# Nanobody replacements at the surface of a FeoA domain

The target was a FeoA domain-containing protein from Lachnospiraceae, a member of a family associated with bacterial ferrous iron uptake.

Target sequence: MESLMNAKSGEVCTIKWMVGNPAVMDWIRGYDIEEGSQIQVIQQYSGSVIIGHGGVRLALDKTTAERIKI

Starting nanobody (VHH): QVQLVESGGGLVQAGGSLRLSCAASGNIYSMRNMGWYRQTPGSQRELVATIFIEGGSTAGNTNYVDSVKGRFTISGDNAKNTVYLQMSSLKPEDTAVYYCNLLNIPGFGSRVDEYWGQGTQVTVSS

In silico complex, binder last:
Amino acid sequence: MESLMNAKSGEVCTIKWMVGNPAVMDWIRGYDIEEGSQIQVIQQYSGSVIIGHGGVRLALDKTTAERIKI
Amino acid sequence: QVQLVESGGGLVQAGGSLRLSCAASGNIYSMRNMGWYRQTPGSQRELVATIFIEGGSTAGNTNYVDSVKGRFTISGDNAKNTVYLQMSSLKPEDTAVYYCNLLNIPGFGSRVDEYWGQGTQVTVSS
């Protein structure tokens, strides 16, 4: 099981599970991004990532990306 | 607000080269992702190349879709808030409208604002 923090830029991933700070994960879920969602890794930078899902773009820090498994 | 202006498209023969430019103006953060996407009629926009920019010109992280690796190069000129796409060894399948994209990043742990240019046509004749 691989962490989102290690995903390659350009990669399309399916989220397997999200287990981390509940407030942060609930914020992400508020954009309809959850387990089973397909996301694109738009850019990866030192473990931090920018992801896309539909029309939404989120910048996630390394700690958050580490806790999202793909 | 941010505005993006693309230029450099046109008609070129297969094997030829073009350089696209995208000038950004407005309230642009020091941390942003810029890139190029392309679209043909009836298809979704496809990511072509991106560059992550933080502060001055030092970030430099780039990404390319596999079909353009080794042929296209994305670069930036932070003094002009401009990114370029140098396209070489062009093929007819590269024919598309090319759109500049900017993700304005207030910080990690945030939703980012996304901006698009109006597009520039690239046509590669066989």

The site comprised target strands bearing Gln43, Tyr45, Ile50 and Arg57 through Leu60, beside helical Trp27 and Tyr31. Numbering runs sequentially along each chain and follows no antibody scheme. All structures and binding effects were computed from modelled interfaces, not measured. Each step replaced nanobody residues in the working design, the best candidate up to that point.

## The CDR3 backbone and CDR2

The first step combined Arg111→Thr and Val112→Phe in CDR3. Arg111 had packed against target Tyr31 and Leu58, while Val112 lay against target Arg57 and paired with its backbone. Evaluation predicted much poorer binding, and no reliable pose emerged. Shortening one side chain and enlarging its neighbour may have disturbed the pairing between the chains.

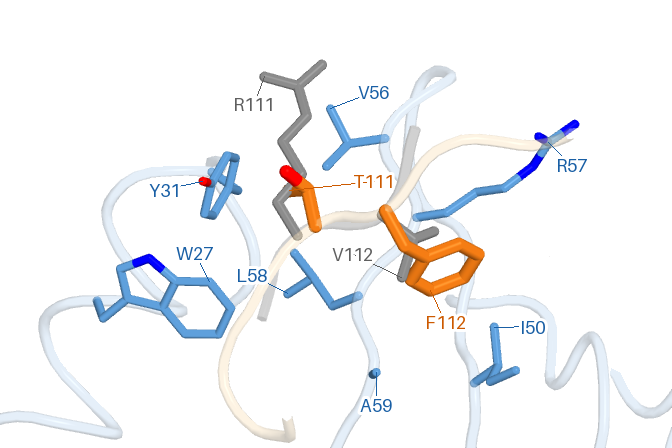
Arg111→Thr and Val112→Phe near target Tyr31, Arg57 and Leu58, with old side chains gray, new ones orange and target residues blue. The close-ups each come from a single predicted structure, whose polar contacts are dashed; the text goes by what most predictions agree on, which may be fewer bonds.

Step 2 made Phe52→Leu in CDR2 and Ser110→Val in CDR3. Phe52 had touched target Gln43, Tyr45 and Ile50, and Ser110 had a backbone hydrogen bond to target Ala59. The result was a predicted tighter binder, which became the working design. Leu52 kept the Gln43 and Tyr45 contacts, and Val110 kept the backbone bond. Nanobody Met31 and Glu54 gained contacts with target Tyr45, while Thr50 and Asn61 lost bonds to target Gln43. Valine favours extended backbones and may have steadied the pairing, though its contribution was not isolated.

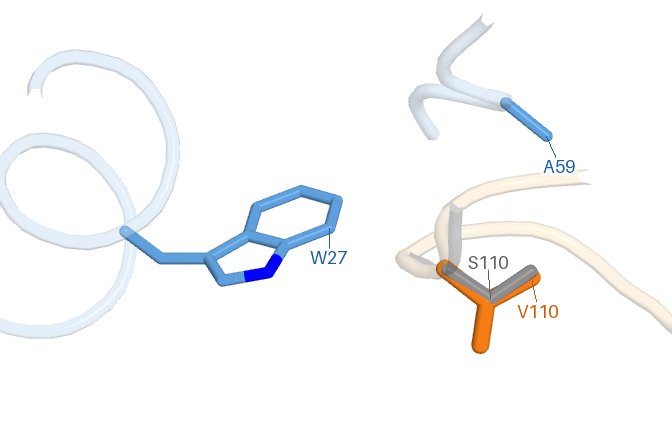
Ser110→Val beside target Trp27 and Ala59.

Step 3 paired Met31→Lys in CDR1 with Val110→Ser. Met31 had rested on target Tyr45, and Val110 had bonded to the target Ala59 backbone. The predicted effect on binding was negative. Lys31 found no stable partner, while Ser110 retained the bond. Lost nonpolar packing or a more flexible CDR3 could have been responsible.

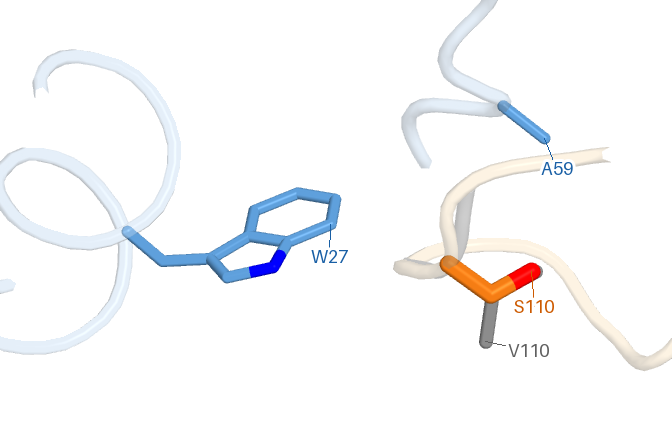
Val110→Ser beside target Trp27 and Ala59.

Step 4 introduced Gly109→Thr and Glu114→Gln in CDR3. Gly109 had paired with the target Ala59 backbone, and Glu114 had formed a salt bridge with target Arg57. Binding was predicted to be far weaker. Thr109 touched target Trp27 but lost the backbone bond. Gln114 hydrogen-bonded to target Arg57 and the Gly55 backbone, which probably did not compensate for the missing charge pair and backbone bond.

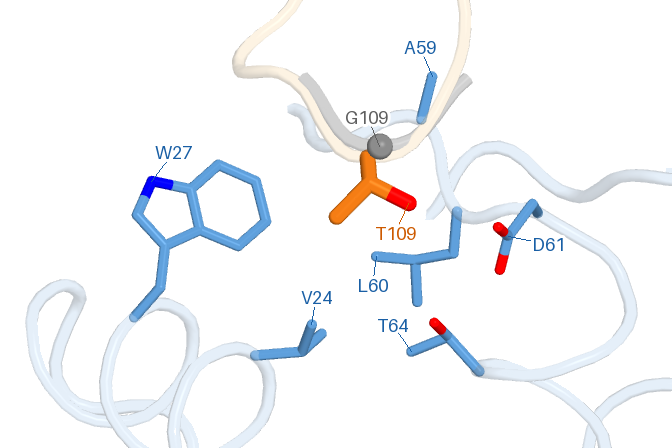
Gly109→Thr near target Trp27, Ala59 and Leu60.

Step 5 made Leu52→Met and Thr58→Tyr in CDR2. Leu52 had packed against target Gln43 and Tyr45, whereas Thr58 had no persistent contact. This variant was computed to bind more tightly and was carried forward. Met52 also reached target Ile50, and nanobody Thr50 regained its bond to target Gln43, although Met31 left target Tyr45. Flexible methionine may have fitted this surface better. Tyr58 made no steady contact, so any contribution from it was unexplained.

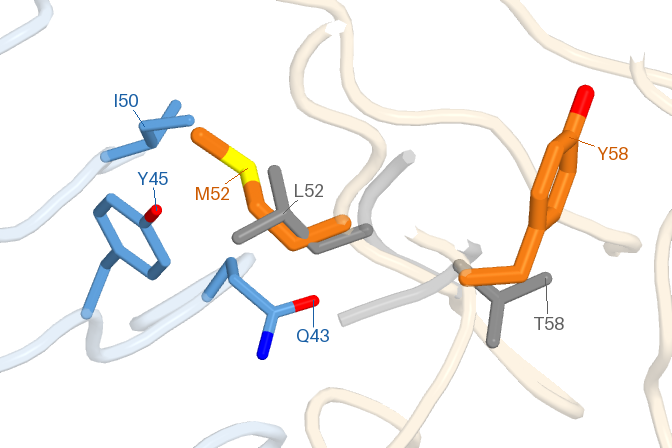
Leu52→Met and Thr58→Tyr with target Gln43, Tyr45 and Ile50.

## CDR3 along target Arg57 to Ala59

Step 6 combined Gly109→Ala, at the backbone bond to target Ala59, with Arg111→Leu, at the contact with target Tyr31 and Leu58. The expected effect was strongly negative, with no dependable pose. Position 109 may have needed glycine's backbone freedom, and leucine lacked arginine's reach and charge.

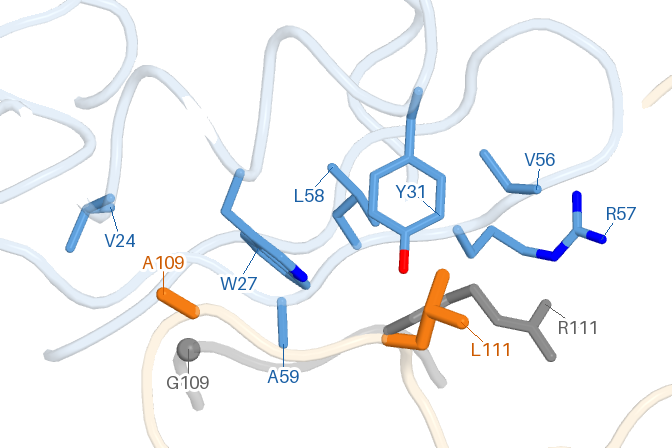
Gly109→Ala and Arg111→Leu near target Tyr31, Leu58 and Ala59.

Step 7 made Leu103→Ala and Arg111→Lys. Leu103 had lain against target Arg57, and Arg111 against target Tyr31 and Leu58. The calculations predicted much poorer binding and did not settle on a pose. Lysine preserved the charge but lacked the flat guanidinium group that can stack on aromatic rings, while alanine offered less packing surface. Either loss could have mattered.

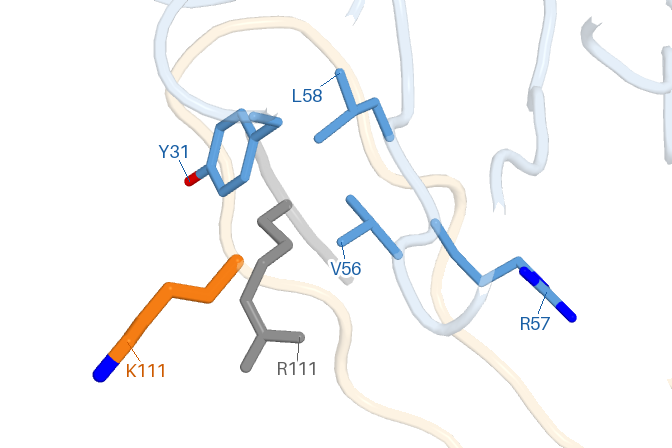
Arg111→Lys laid onto the earlier design's pose, near target Tyr31 and Leu58.

Step 8 changed the same contacts through Leu103→Glu and Arg111→Gln. The resulting nanobody was predicted to bind far more loosely, and its placement was uncertain. Glutamate could in principle have paired with target Arg57, but leucine's nonpolar surface may have been more useful there. Loss of Arg111 remained an equally plausible cause.

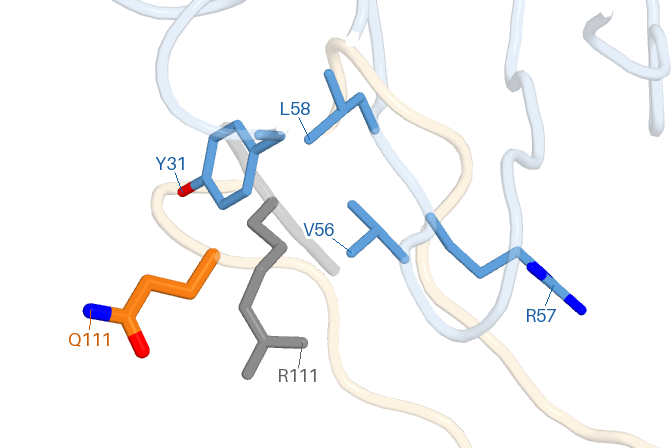
Arg111→Gln laid onto the earlier design's pose, near target Tyr31 and Leu58.

## The Gln43–Tyr45 strand and the adjoining CDR3 contacts

Step 9 restored starting residues through Met52→Phe and Val110→Ser. Met52 had touched target Gln43, Tyr45 and Ile50, and Val110 had paired with target Ala59. The computed effect on binding was strongly negative. Ser110 kept the backbone bond, but Phe52 missed Ile50, and nanobody Glu54 lost its hydrogen bond to Tyr45. A rigid ring may have fitted less well, and serine may again have loosened CDR3.

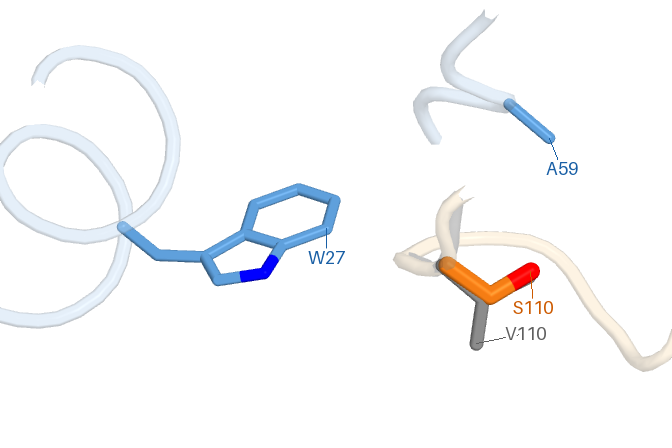
Val110→Ser next to target Trp27 and Ala59.

Step 10 made Asn33→Lys in CDR1 and Ile105→Leu in CDR3. Asn33 had hydrogen-bonded to target Gln43, and Ile105 had packed against target Ile50. Evaluation predicted much weaker binding and yielded no credible pose. A long, charged lysine may have been hard to accommodate, although the altered branching at 105 could also have contributed.

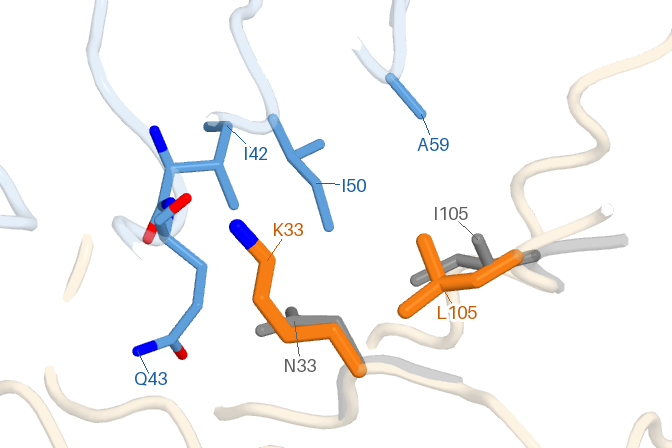
Asn33→Lys and Ile105→Leu laid onto the earlier design's pose, near target Gln43 and Ile50.

Step 11 introduced Ile53→Thr and Glu54→Val in CDR2. Ile53 had no lasting contact, while Glu54 had hydrogen-bonded to target Tyr45. The variant was a predicted looser binder than the working design. Thr53 also lacked a steady partner, and Val54 packed against Tyr45. That packing was probably a poor exchange for the polar interaction.

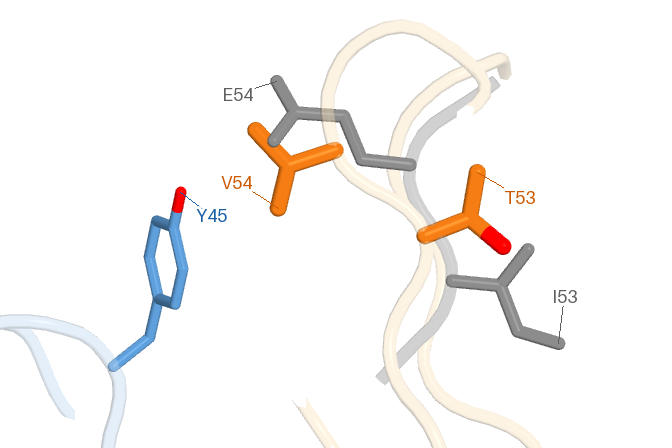
Ile53→Thr and Glu54→Val with target Tyr45.

Step 12 combined Ile51→Gln and Val112→Gln. Ile51 had only grazed target Gln43, whereas Val112 had packed and paired with target Arg57. The modelled effect was strongly unfavourable. Gln51 remained marginal, but Gln112 left Arg57 for target Trp27, Tyr31 and Ala59, and nanobody Gly109 lost its backbone bond. CDR3 appeared to have slipped out of register, which the new contacts did not offset.

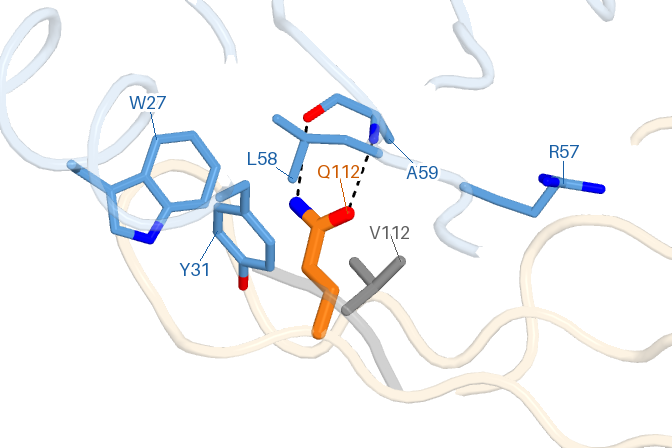
Val112→Gln with the old binder laid onto the new pose, near target Trp27, Tyr31, Arg57 and Ala59.

Step 13 made Met52→Phe, against target Gln43, Tyr45 and Ile50, and Val110→Ile, at the bond to target Ala59. Binding was expected to be much poorer. Ile110 preserved the bond, and Phe52 again missed Ile50. The resemblance to step 9 cast suspicion on phenylalanine, though both variants also lacked Val110.

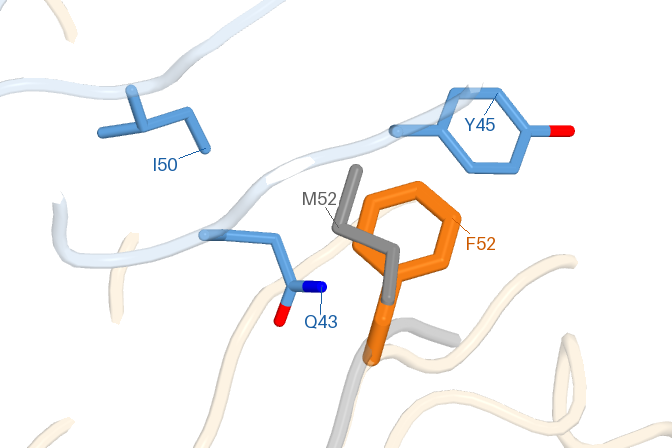
Met52→Phe with target Gln43, Tyr45 and Ile50.

Step 14 made Thr50→Ala in CDR2 and Phe108→Val in CDR3. Thr50 had hydrogen-bonded to target Gln43, and Phe108 had spanned target Tyr45, Ser48, Ala59, Leu60 and Asp61. The product was expected to bind less tightly. Ala50 scarcely reached Gln43, and Val108 retained only Asp61. The smaller side chains probably sacrificed useful hydrogen bonding and packing.

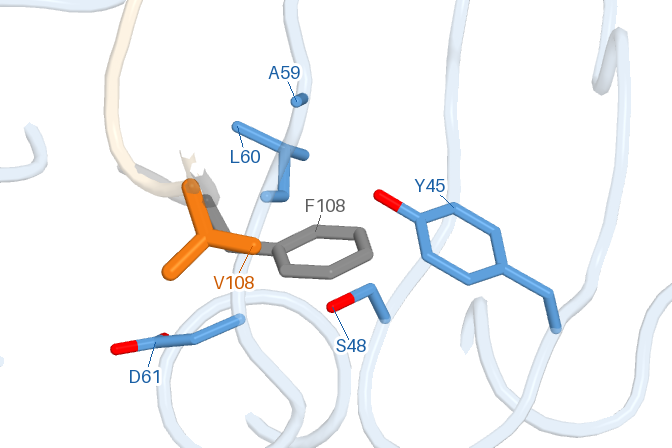
Phe108→Val near target Tyr45, Ser48, Ala59, Leu60 and Asp61.

## Around target Arg57, Ala59 and Gln43

Step 15 combined Val110→Gly, at the backbone bond to target Ala59, with Glu114→Lys, at the salt bridge to target Arg57. The predicted effect was strongly negative, and no pose could be trusted. Glycine may have made the strand too flexible, while lysine would have brought like charges together.

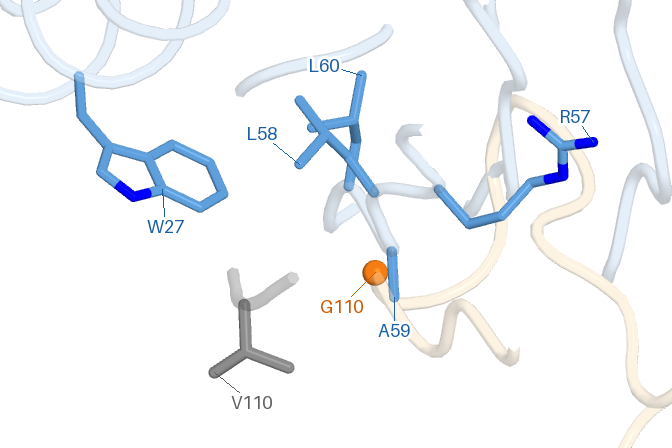
Val110→Gly laid onto the earlier design's pose, near target Trp27 and Ala59.

Step 16 made Asn33→Val and Gly107→Tyr. Asn33 had hydrogen-bonded to target Gln43, and Gly107 in CDR3 had just brushed target Ala59. Evaluation predicted better binding, and this became the working design. Val33 packed against Gln43, which gained a hydrogen bond from nanobody framework Asn63, and nanobody Phe108 extended onto target Ile50. Compact valine may have suited this space better than asparagine or lysine. Tyr107 stayed peripheral, though an indirect effect was possible.

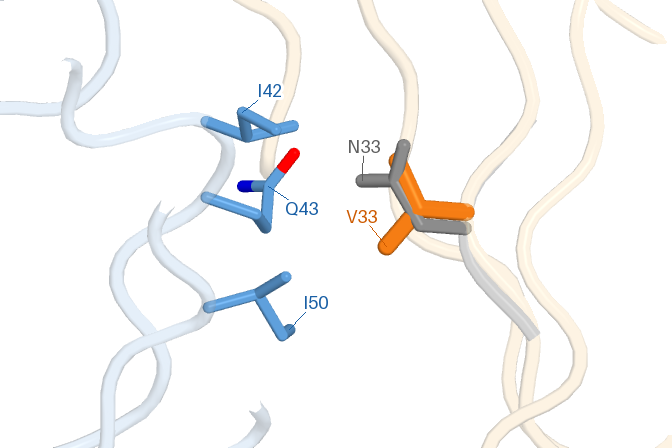
Asn33→Val with target Ile42, Gln43 and Ile50.

Step 17 introduced Ile51→Leu and Tyr107→Arg, at positions that had only glancing contact with target Gln43 and Ala59, respectively. The variant was predicted to bind about as tightly as the working design and was not adopted. Both contacts remained marginal, consistent with some tolerance at these positions.

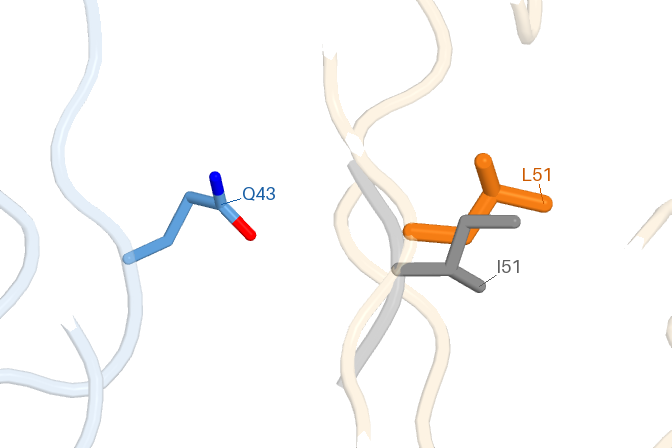
Ile51→Leu beside target Gln43.

## The interface as a whole

The best design came from step 16 and differed from the start by Asn33→Val, Phe52→Met, Thr58→Tyr, Gly107→Tyr and Ser110→Val. Its predicted binding was far better than that of the starting nanobody, and its interface was modelled with confidence.

Final nanobody: QVQLVESGGGLVQAGGSLRLSCAASGNIYSMRVMGWYRQTPGSQRELVATIMIEGGSYAGNTNYVDSVKGRFTISGDNAKNTVYLQMSSLKPEDTAVYYCNLLNIPYFGVRVDEYWGQGTQVTVSS

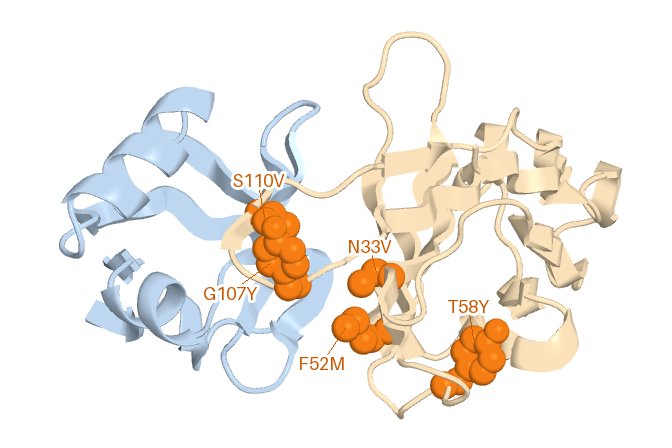
The final complex, with the target pale blue, the nanobody pale orange and side chains that differ from the start as orange spheres.

Because replacements came in pairs, individual preferences remained inferences. The predictions favoured a CDR3 strand paired with the backbones of target Arg57 and Ala59, with glycine at nanobody position 109 and compact, branched valines at 110 and 112. Around it, they favoured Arg111 against target Tyr31 and Leu58, nonpolar Leu103 and acidic Glu114 at target Arg57, Ile105 on target Ile50, and a broad aromatic side chain at 108.

At target Gln43 and Tyr45, the predictions favoured packing by nanobody Val33 and flexible Met52, together with hydrogen bonds from Thr50, Glu54 and Asn63. They argued against replacing Arg111, adding a side chain at 109, enlarging 112, removing the negative charge at 114, or placing lysine at 33 or phenylalanine at 52.